# Substitutions in a minibinder against a hemerythrin-like protein

The target was a hemerythrin-like domain-containing protein from Rhodospirillales. Its binding site lay mainly on helices, where hydrophobic and charged side chains sat together, and extended onto nearby loops. The binder was a 91-residue minibinder.

Target sequence: MNETEKLFDWKPEVSVGHLGLDGEHRYFIELINRLTLLLASNAGQQEIIELLALLEAETEIHFRHEEEILTDSGYPGIDDHAKRHRNLLGSIAAARHALESNPQDNAKADSKRIEYLRKEMMEHILSEDMNLRPHLGEGEAKR

Starting binder sequence: MTRREARRYVRWFYFSLTEEEEEEYKAGKSKEERLAALERFADEFARYYPDLDDAAFREALRELLDYLEEGEEGEAEFLFNLARELEEEAR

Backbone model:
């Protein structure tokens, strides 16, 4: 099975119109792509745990930055958006904890947890964050 | 700004580059030429982060180029290795 078919390539269509946030989103897509490749290669649990820890730390900072921008712009959905951020961070932490707590557990359960997390993260970036575009303007997005 | 913070901005900037910008900086014949090209592209990026520490950012850009000289393994080390960052913060 060629797992590279599950990787997401960045496209201009997913830009939110903010060069900074676009770079942040591309970085998270690359983190998610790397997680996918580690699972496909049967990497050890420790390597996956370390990547999840990195993802968790970087996602917290990104979400704080995004919420500051949305608050400053008056985005009316900010409370619901922040709740989804908290839930997603909780999902990353839960996946990491599950792997840490079950070092000899079966790889299928680990793969299902990570696949679900990946789908949630991609849905957030590609769908929910697209709703931000009208509030960020059509400024400096590169084509 | 800490070294870790500067590296974070460099990673975000690196992924903000277009294919054309990537081709252009890689065409530089020296690290100094490649760094100068990246700094020109960073002017637009920096507008989105007005508090960005320019000196720390430039140092982290040079660090990125050092890692890229080692190929894909160096690139992955700079982009994805949390253990290195934790070790360096402890020092």
């Amino acid at each position: 099975m060629n797992e590279t078919e599950k990787l997401f390539d960045w496209k201009p269509e997913v830009s939110v119109g903010h060069l900074g946030l676009d770079g942040e989103h591309r970085y998270f897509i690359e983190l998610i792509n790397r997680l996918t490749l580690l699972l496909a290669s049967n990497a050890g649990q420790q390597e996956i745990i370390e990547l999840l820890a990195l993802l968790e730390a970087e996602t917290e900072i990104h979400f704080r930055h995004e919420e500051e921008i949305l608050t400053d712009s008056g985005y009316p959905g900010i409370d619901d958006h922040a709740k989804r951020h908290r839930n997603l961070l909780g999902s990353i932490a839960a996946a990491r904890h599950a792997l840490e707590s079950n070092p000899q557990d079966n790889a299928k359960a680990d793969s299902k947890r990570i696949e679900y997390l990946r789908k949630e993260m991609m849905e957030h970036i590609l769908s929910e964050d697209m709703n931000l575009r009208p509030h960020l303007g059509e400024g400096e997005a590169k084509r | 700004m800490t070294r870790r913070e500067a590296r974070r901005y460099v990673r975000w900037f690196y992924f903000s580059l277009t294919e054309e910008e990537e081709e252009e900086y890689k065409a530089g014949k020296s690290k100094e030429e490649r760094l100068a090209a990246l700094e020109r592209f960073a002017d637009e990026f920096a507008r989105y982060y007005p508090d960005l520490d320019d000196a720390a950012f430039r140092e982290a850009l040079r660090e990125l180029l050092d890692y890229l000289e080692e190929g894909e393994e160096g690139e992955a080390e700079f982009l994805f290795n949390l253990a290195r960052e934790l070790e360096e913060e402890a020092r």

No experimental measurements were involved, and all structures and effects on binding were computational predictions. Each round was built on the running best and compared with it. Substitutions always refer to the binder.

## Round 1: S16L, R47K, Y48N

Ser16, in the binder's first helix, rested against target Leu19. In its third helix, Arg47 formed a salt bridge with target Glu140, and Tyr48 packed against target His18, Leu19 and Glu140.

The combination was predicted to be severely damaging, and no reliable binding arrangement emerged. Losing the aromatic cover over Leu19 may have contributed, but the effects could not be separated.

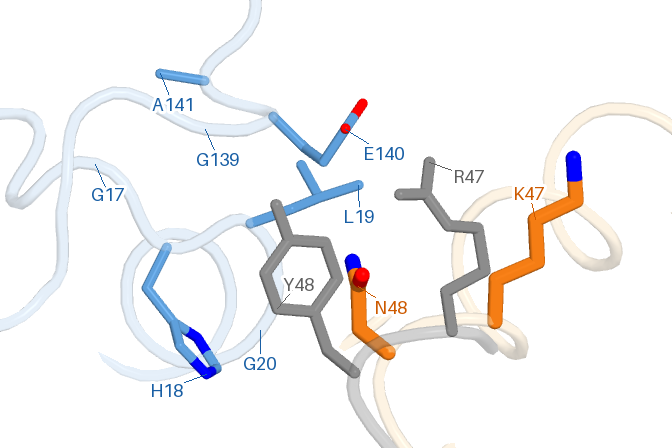
Y48N and R47K on the earlier pose near target His18, Leu19 and Glu140, with old side chains gray, new ones orange and target residues blue. The close-ups each come from a single predicted structure, whose polar contacts are dashed; the description keeps to bonds found in a majority of the models.

## Round 2: W12R, E44Q, Y49F

Trp12, in the first helix, packed against target Glu24, Tyr27 and Ile61. Binder Glu44 touched target Leu19, close to the like charge of Glu140. Binder Tyr49, in a loop, lay against target Gly20 and His65 and hydrogen-bonded to Glu24 and the Gly20 backbone.

These substitutions were predicted to weaken binding greatly, leaving the pose uncertain. Any relief of charge repulsion was perhaps outweighed by the loss of the tryptophan ring or the tyrosine hydroxyl.

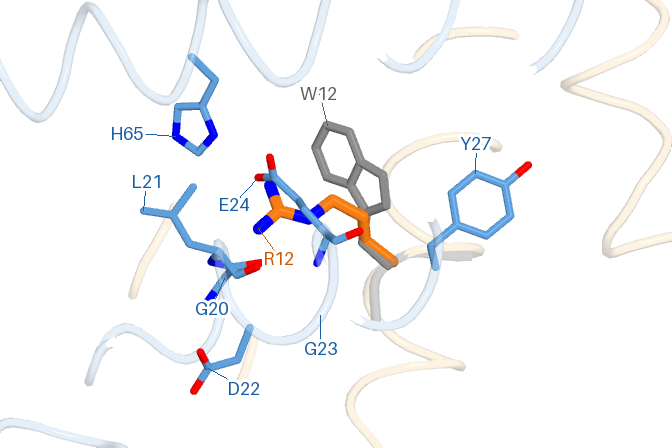
W12R on the earlier pose, near target Glu24, Tyr27 and His65.

## Round 3: L86V

Leu86, in the binder's fifth helix, had no consistent contact with the target.

Valine was predicted to be tolerated, with essentially no change, and the starting design remained the running best. The shorter side chain also stayed clear of the target, which probably explained the neutral result.

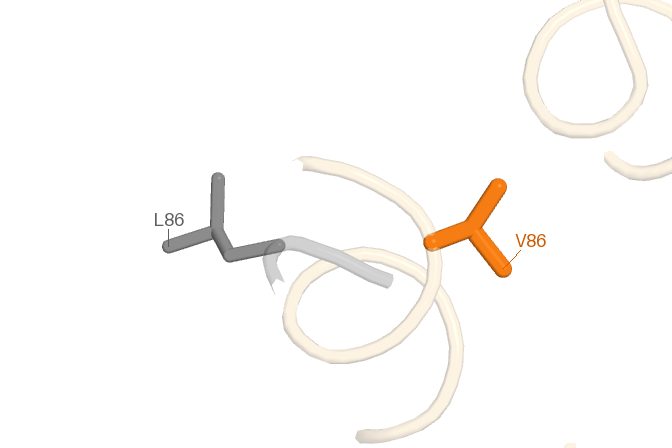
L86V with the old binder laid onto the new pose and no target residue close enough to show.

## Round 4: L17F, R47F, Y48F

Binder Leu17, in a loop, made a backbone hydrogen bond to target Arg26. Binder Arg47 and Tyr48 both met target Glu140, and Tyr48 also covered His18 and Leu19.

The predicted effect was strongly damaging, with no dependable pose. Phenylalanine could not form the salt bridge at position 47, although added bulk at 17 or the missing hydroxyl at 48 might also have mattered.

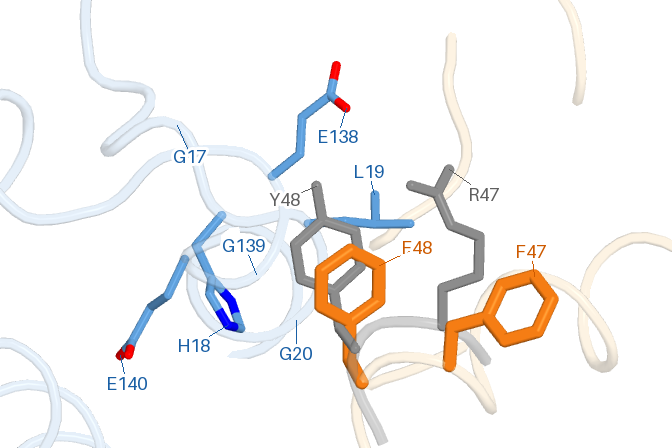
Y48F and R47F beside target His18, Leu19 and Glu140.

## Round 5: R8M, T18M, Y49D

Arg8, in the first helix, packed against target Ile61 and formed a salt bridge with Glu58. Binder Thr18, in a loop, had no lasting contact, while Tyr49 bonded to target Gly20 and Glu24.

Binding was predicted to weaken sharply, and the variant could not be placed with confidence. Methionine removed a complementary charge, and aspartate would have replaced a ring with a negative charge near Glu24. Either could have been costly.

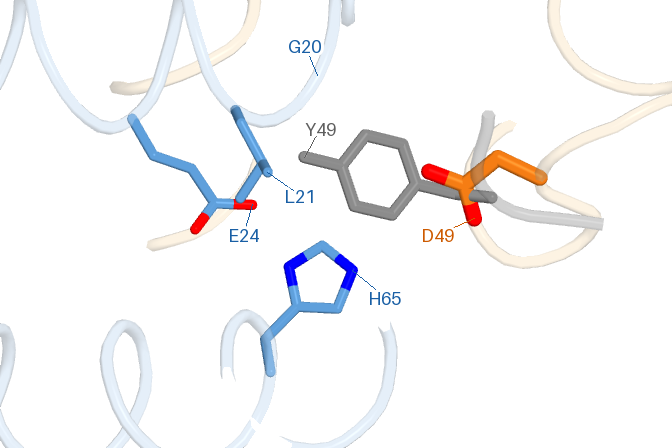
Y49D on the earlier pose, near target Gly20, Glu24 and His65.

## Round 6: W12R, S16G, Y48H

Binder Trp12 lay against target Glu24, Tyr27 and Ile61, while binder Ser16 and Tyr48 both touched target Leu19.

This set was predicted to be highly damaging and gave no trustworthy pose. Arginine may have replaced the broad ring poorly, but glycine could also have loosened the first helix, and histidine offered Leu19 less hydrophobic surface.

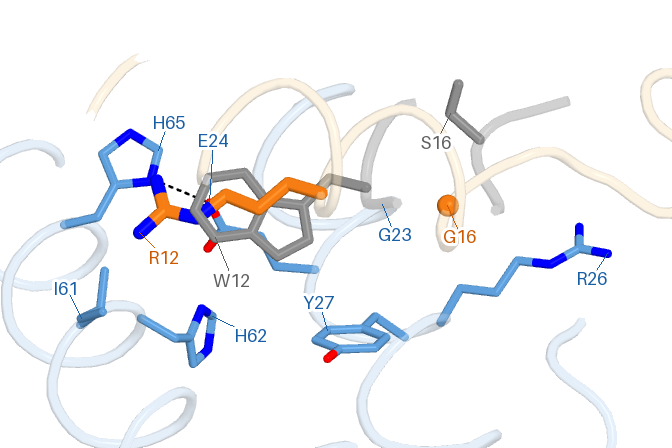
W12R and S16G near target Glu24, Arg26, Tyr27 and Ile61.

## Round 7: W12Y, L79F, E87A

Binder Trp12 packed against target Glu24, Tyr27 and Ile61. In the fifth helix, Leu79 made a backbone hydrogen bond to target Tyr27, and Glu87 had no consistent contact.

Together the substitutions were predicted to be advantageous, and all three were carried forward. Tyr12 kept the packing against Glu24 and Tyr27, lost Ile61 and gained a hydrogen bond to Glu58. Phe79 preserved the backbone bond, and Ala87 settled against target Glu50. The new hydrogen bond and the removal of a negative charge near Glu50 were both plausible benefits, though neither was tested alone.

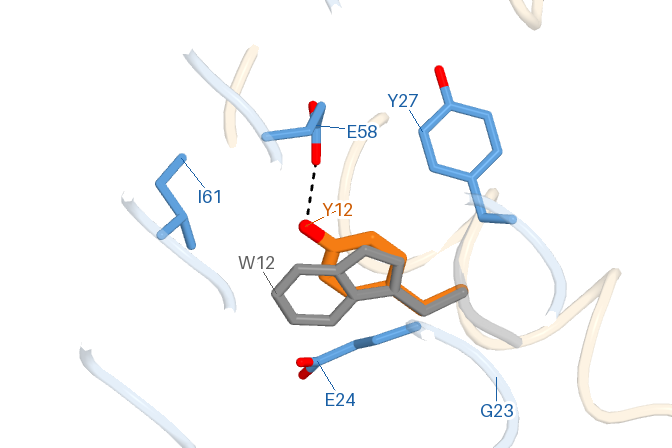
W12Y among target Glu24, Tyr27, Glu58 and Ile61.

## Round 8: R47E

In the new running best, binder Arg47 no longer made steady contact with the target.

The charge reversal was predicted to be tolerated, without appreciable gain, and was not retained. Glu47 was likewise out of contact, suggesting that this design did not depend on the original salt bridge.

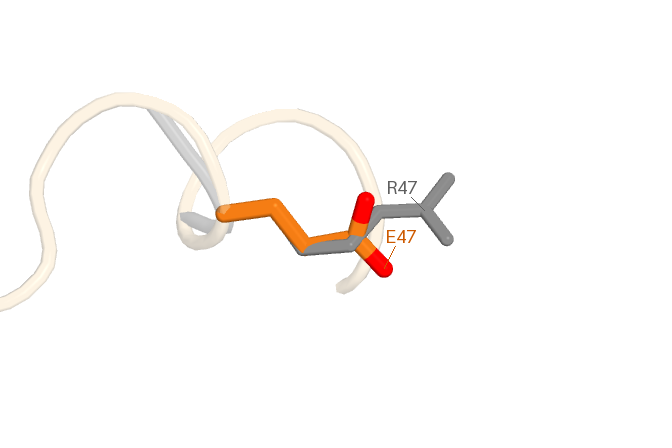
R47E, with no target residue close enough to show.

## Round 9: F15A

Phe15, in the first helix, packed against target Arg26, Tyr27 and Glu30, and its backbone hydrogen-bonded to Arg26.

Alanine was predicted to weaken binding substantially. It kept the backbone bond and touched Arg26 and Tyr27, but lost Glu30. Elsewhere, binder Arg11 lost its hydrogen bond to target Tyr27 and its salt bridge with Glu58, and binder Arg84 lost contact with target Glu50. The ring therefore seemed to support the wider interface as well as fill its own space.

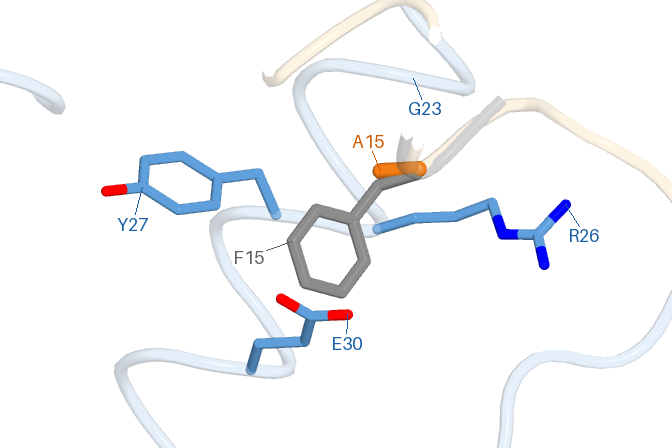
F15A beside target Arg26, Tyr27 and Glu30.

## Round 10: L86V

In the running best, binder Leu86 now packed against target Ala53 and Leu54.

Valine was predicted to strengthen binding and was carried forward. It touched the same residues, so the contacts alone did not explain the gain, although a compact side chain may have fitted this hydrophobic patch more easily. The contrast with round 3 suggested that the substitution mattered only once this position met the target.

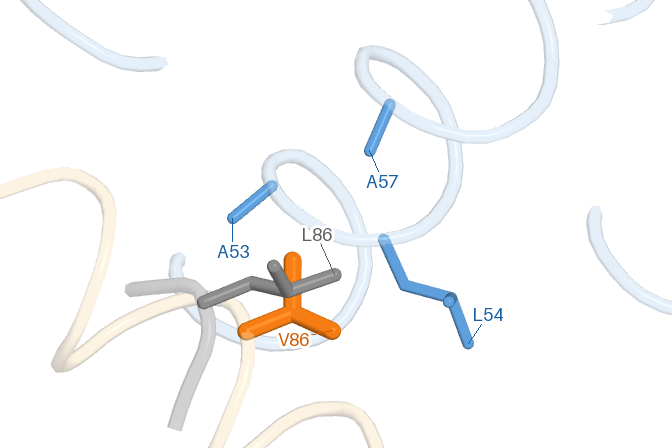
L86V beside target Ala53, Leu54 and Ala57.

## Round 11: Y12R, F15L, V86F

Binder Tyr12 packed against target Glu24 and Tyr27 and bonded to Glu58. Binder Phe15 covered target Arg26, Tyr27 and Glu30, and Val86 met target Ala53 and Leu54.

A large weakening of binding was predicted, with no reliable pose. Removing the rings beside Tyr27 was a likely cause, as was crowding at position 86.

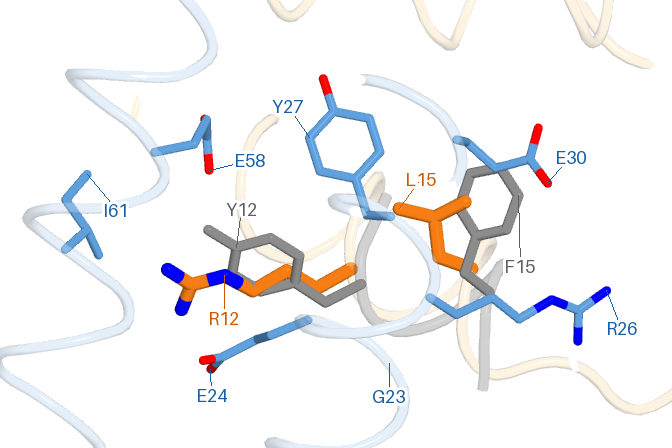
F15L and Y12R on the earlier pose, near target Arg26, Tyr27, Glu30 and Glu58.

## Round 12: A76Q

Ala76, in the fifth helix, only grazed target Arg34.

Glutamine was predicted to be damaging and was not kept. It formed a hydrogen bond to Arg34, but binder Ala87 lost its packing against target Glu50. The longer side chain may have shifted the helix, costing more than an exposed hydrogen bond returned.

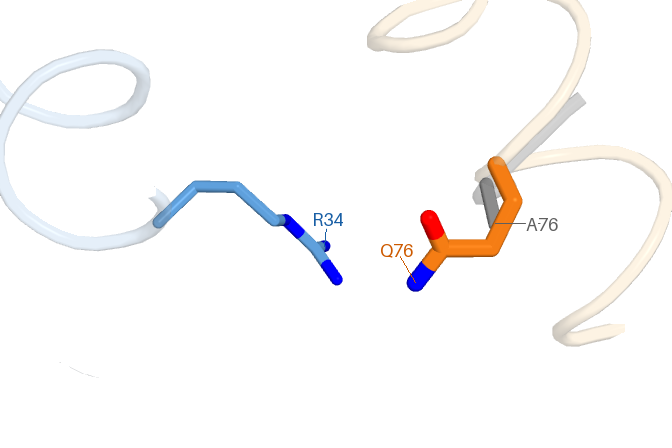
A76Q beside target Arg34.

## Round 13: E44L, F45L, A83V

In the third helix, Glu44 brushed target Leu19, Lys142 and Arg143, and Phe45 packed against Leu19. Ala83, in the fifth helix, sat against target Glu50 and Leu54.

The three were predicted to be very damaging, and the binder's placement became uncertain. Valine may have crowded the close approach at position 83, or the leucines may have altered the packing around Leu19.

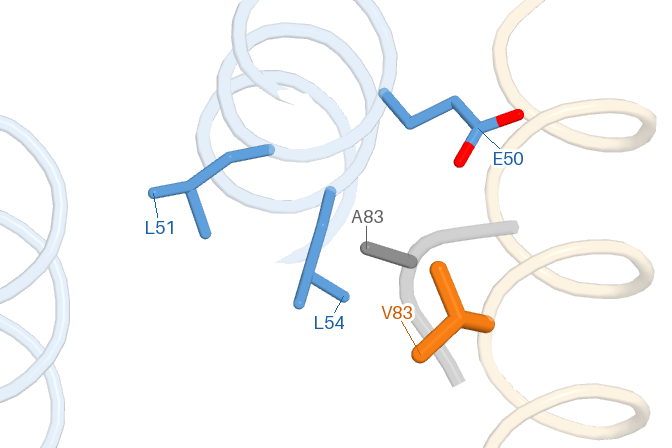
A83V near target Glu50, Leu51 and Leu54.

## Round 14: R91K

Arg91, the binder's last residue, made only glancing contact with target Gln46.

Lysine was predicted to be tolerated, leaving binding about the same, and was not adopted. It made no steady contact, so the original one probably contributed little.

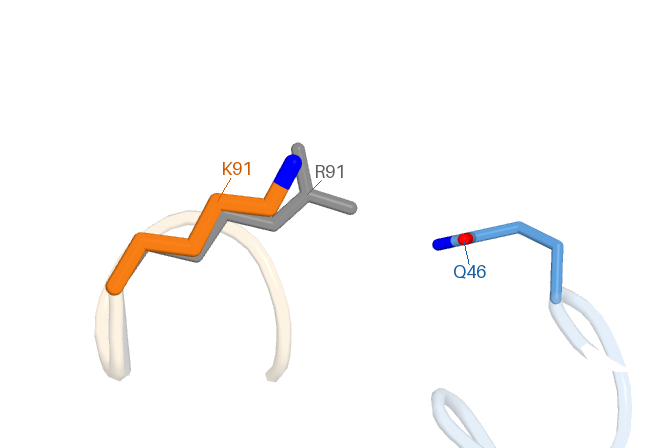
R91K near target Gln46.

## Round 15: Y49Q

Binder Tyr49 packed against target Gly20 and His65 and hydrogen-bonded to Glu24 and the Gly20 backbone.

This single substitution was predicted to weaken binding greatly. Gln49 lost the hydrogen bonds and scarcely reached Gly20 and His65. The site apparently needed tyrosine's reach and its combination of ring and hydroxyl, consistent with rounds 2 and 5.

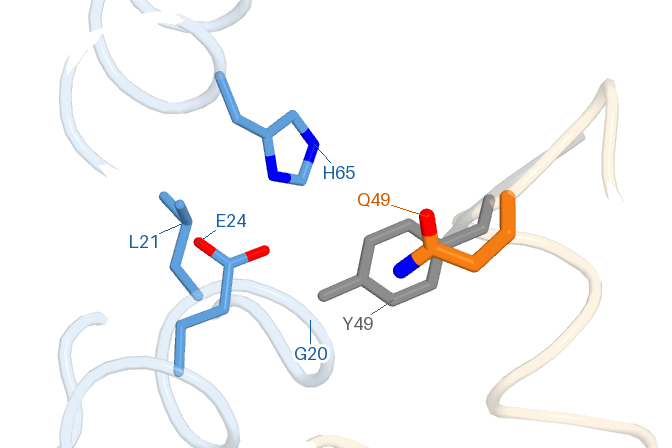
Y49Q near target Gly20, Glu24 and His65.

## Round 16: F15W, E44D, F80I

Binder Phe15 covered target Arg26, Tyr27 and Glu30, and Glu44 lightly touched target Leu19, Lys142 and Arg143. Phe80, in the fifth helix, packed against target Glu30, Leu31 and Arg34.

The combination was predicted to be severely damaging, and no convincing pose was found. Tryptophan may have been too large, or isoleucine may have covered Leu31 poorly, but no substitution could be singled out.

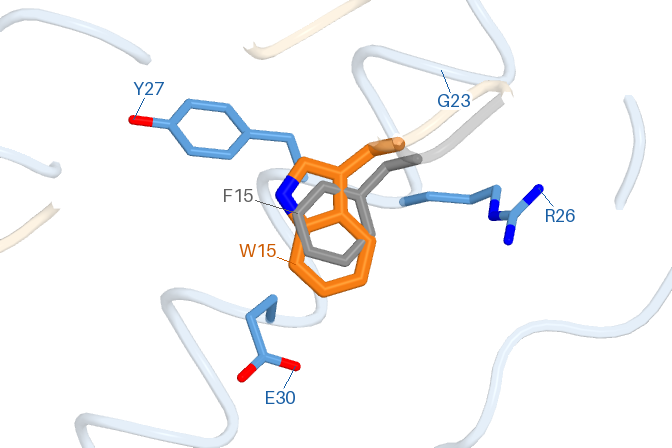
F15W beside target Arg26, Tyr27 and Glu30.

## The final design

The overall best came from round 10 and carried W12Y, L79F, L86V and E87A. Its interface was modelled with confidence, and it was predicted to bind far better than the starting design.

Final binder sequence: MTRREARRYVRYFYFSLTEEEEEEYKAGKSKEERLAALERFADEFARYYPDLDDAAFREALRELLDYLEEGEEGEAEFFFNLAREVAEEAR

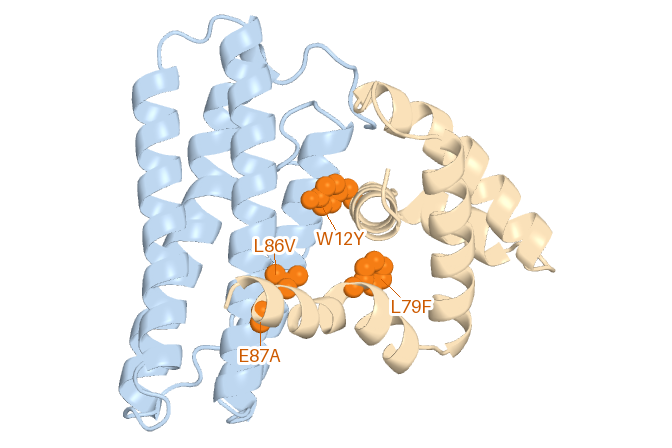
The final complex, with the target pale blue, the binder pale orange and the side chains that differ from the start as orange spheres.

## What the predictions favored

Single substitutions gave the clearest evidence. They favored binder Phe15 against target Arg26, Tyr27 and Glu30, and binder Tyr49 against target Gly20, Glu24 and His65. Compact valine was preferred to leucine at binder position 86, facing target Ala53 and Leu54, and alanine to glutamine at 76.

Less directly, the predictions favored an aromatic residue at binder position 12, with tyrosine able to reach target Glu58, and small residues at 83 and 87 against target Glu50. The best design also kept binder Phe45 and Tyr48 over target Leu19, binder Phe80 over target Leu31, and backbone hydrogen bonds from binder positions 15 and 17 to target Arg26 and from 79 to Tyr27. Binder positions 47 and 91 tolerated change once outside the main interface.

The predictions argued against removing the rings at binder positions 15 and 49, and against gaining a peripheral hydrogen bond at the expense of packing. Arginine at 12 and added bulk at 83 or 86 also appeared unfavorable, although they were tried only alongside other substitutions.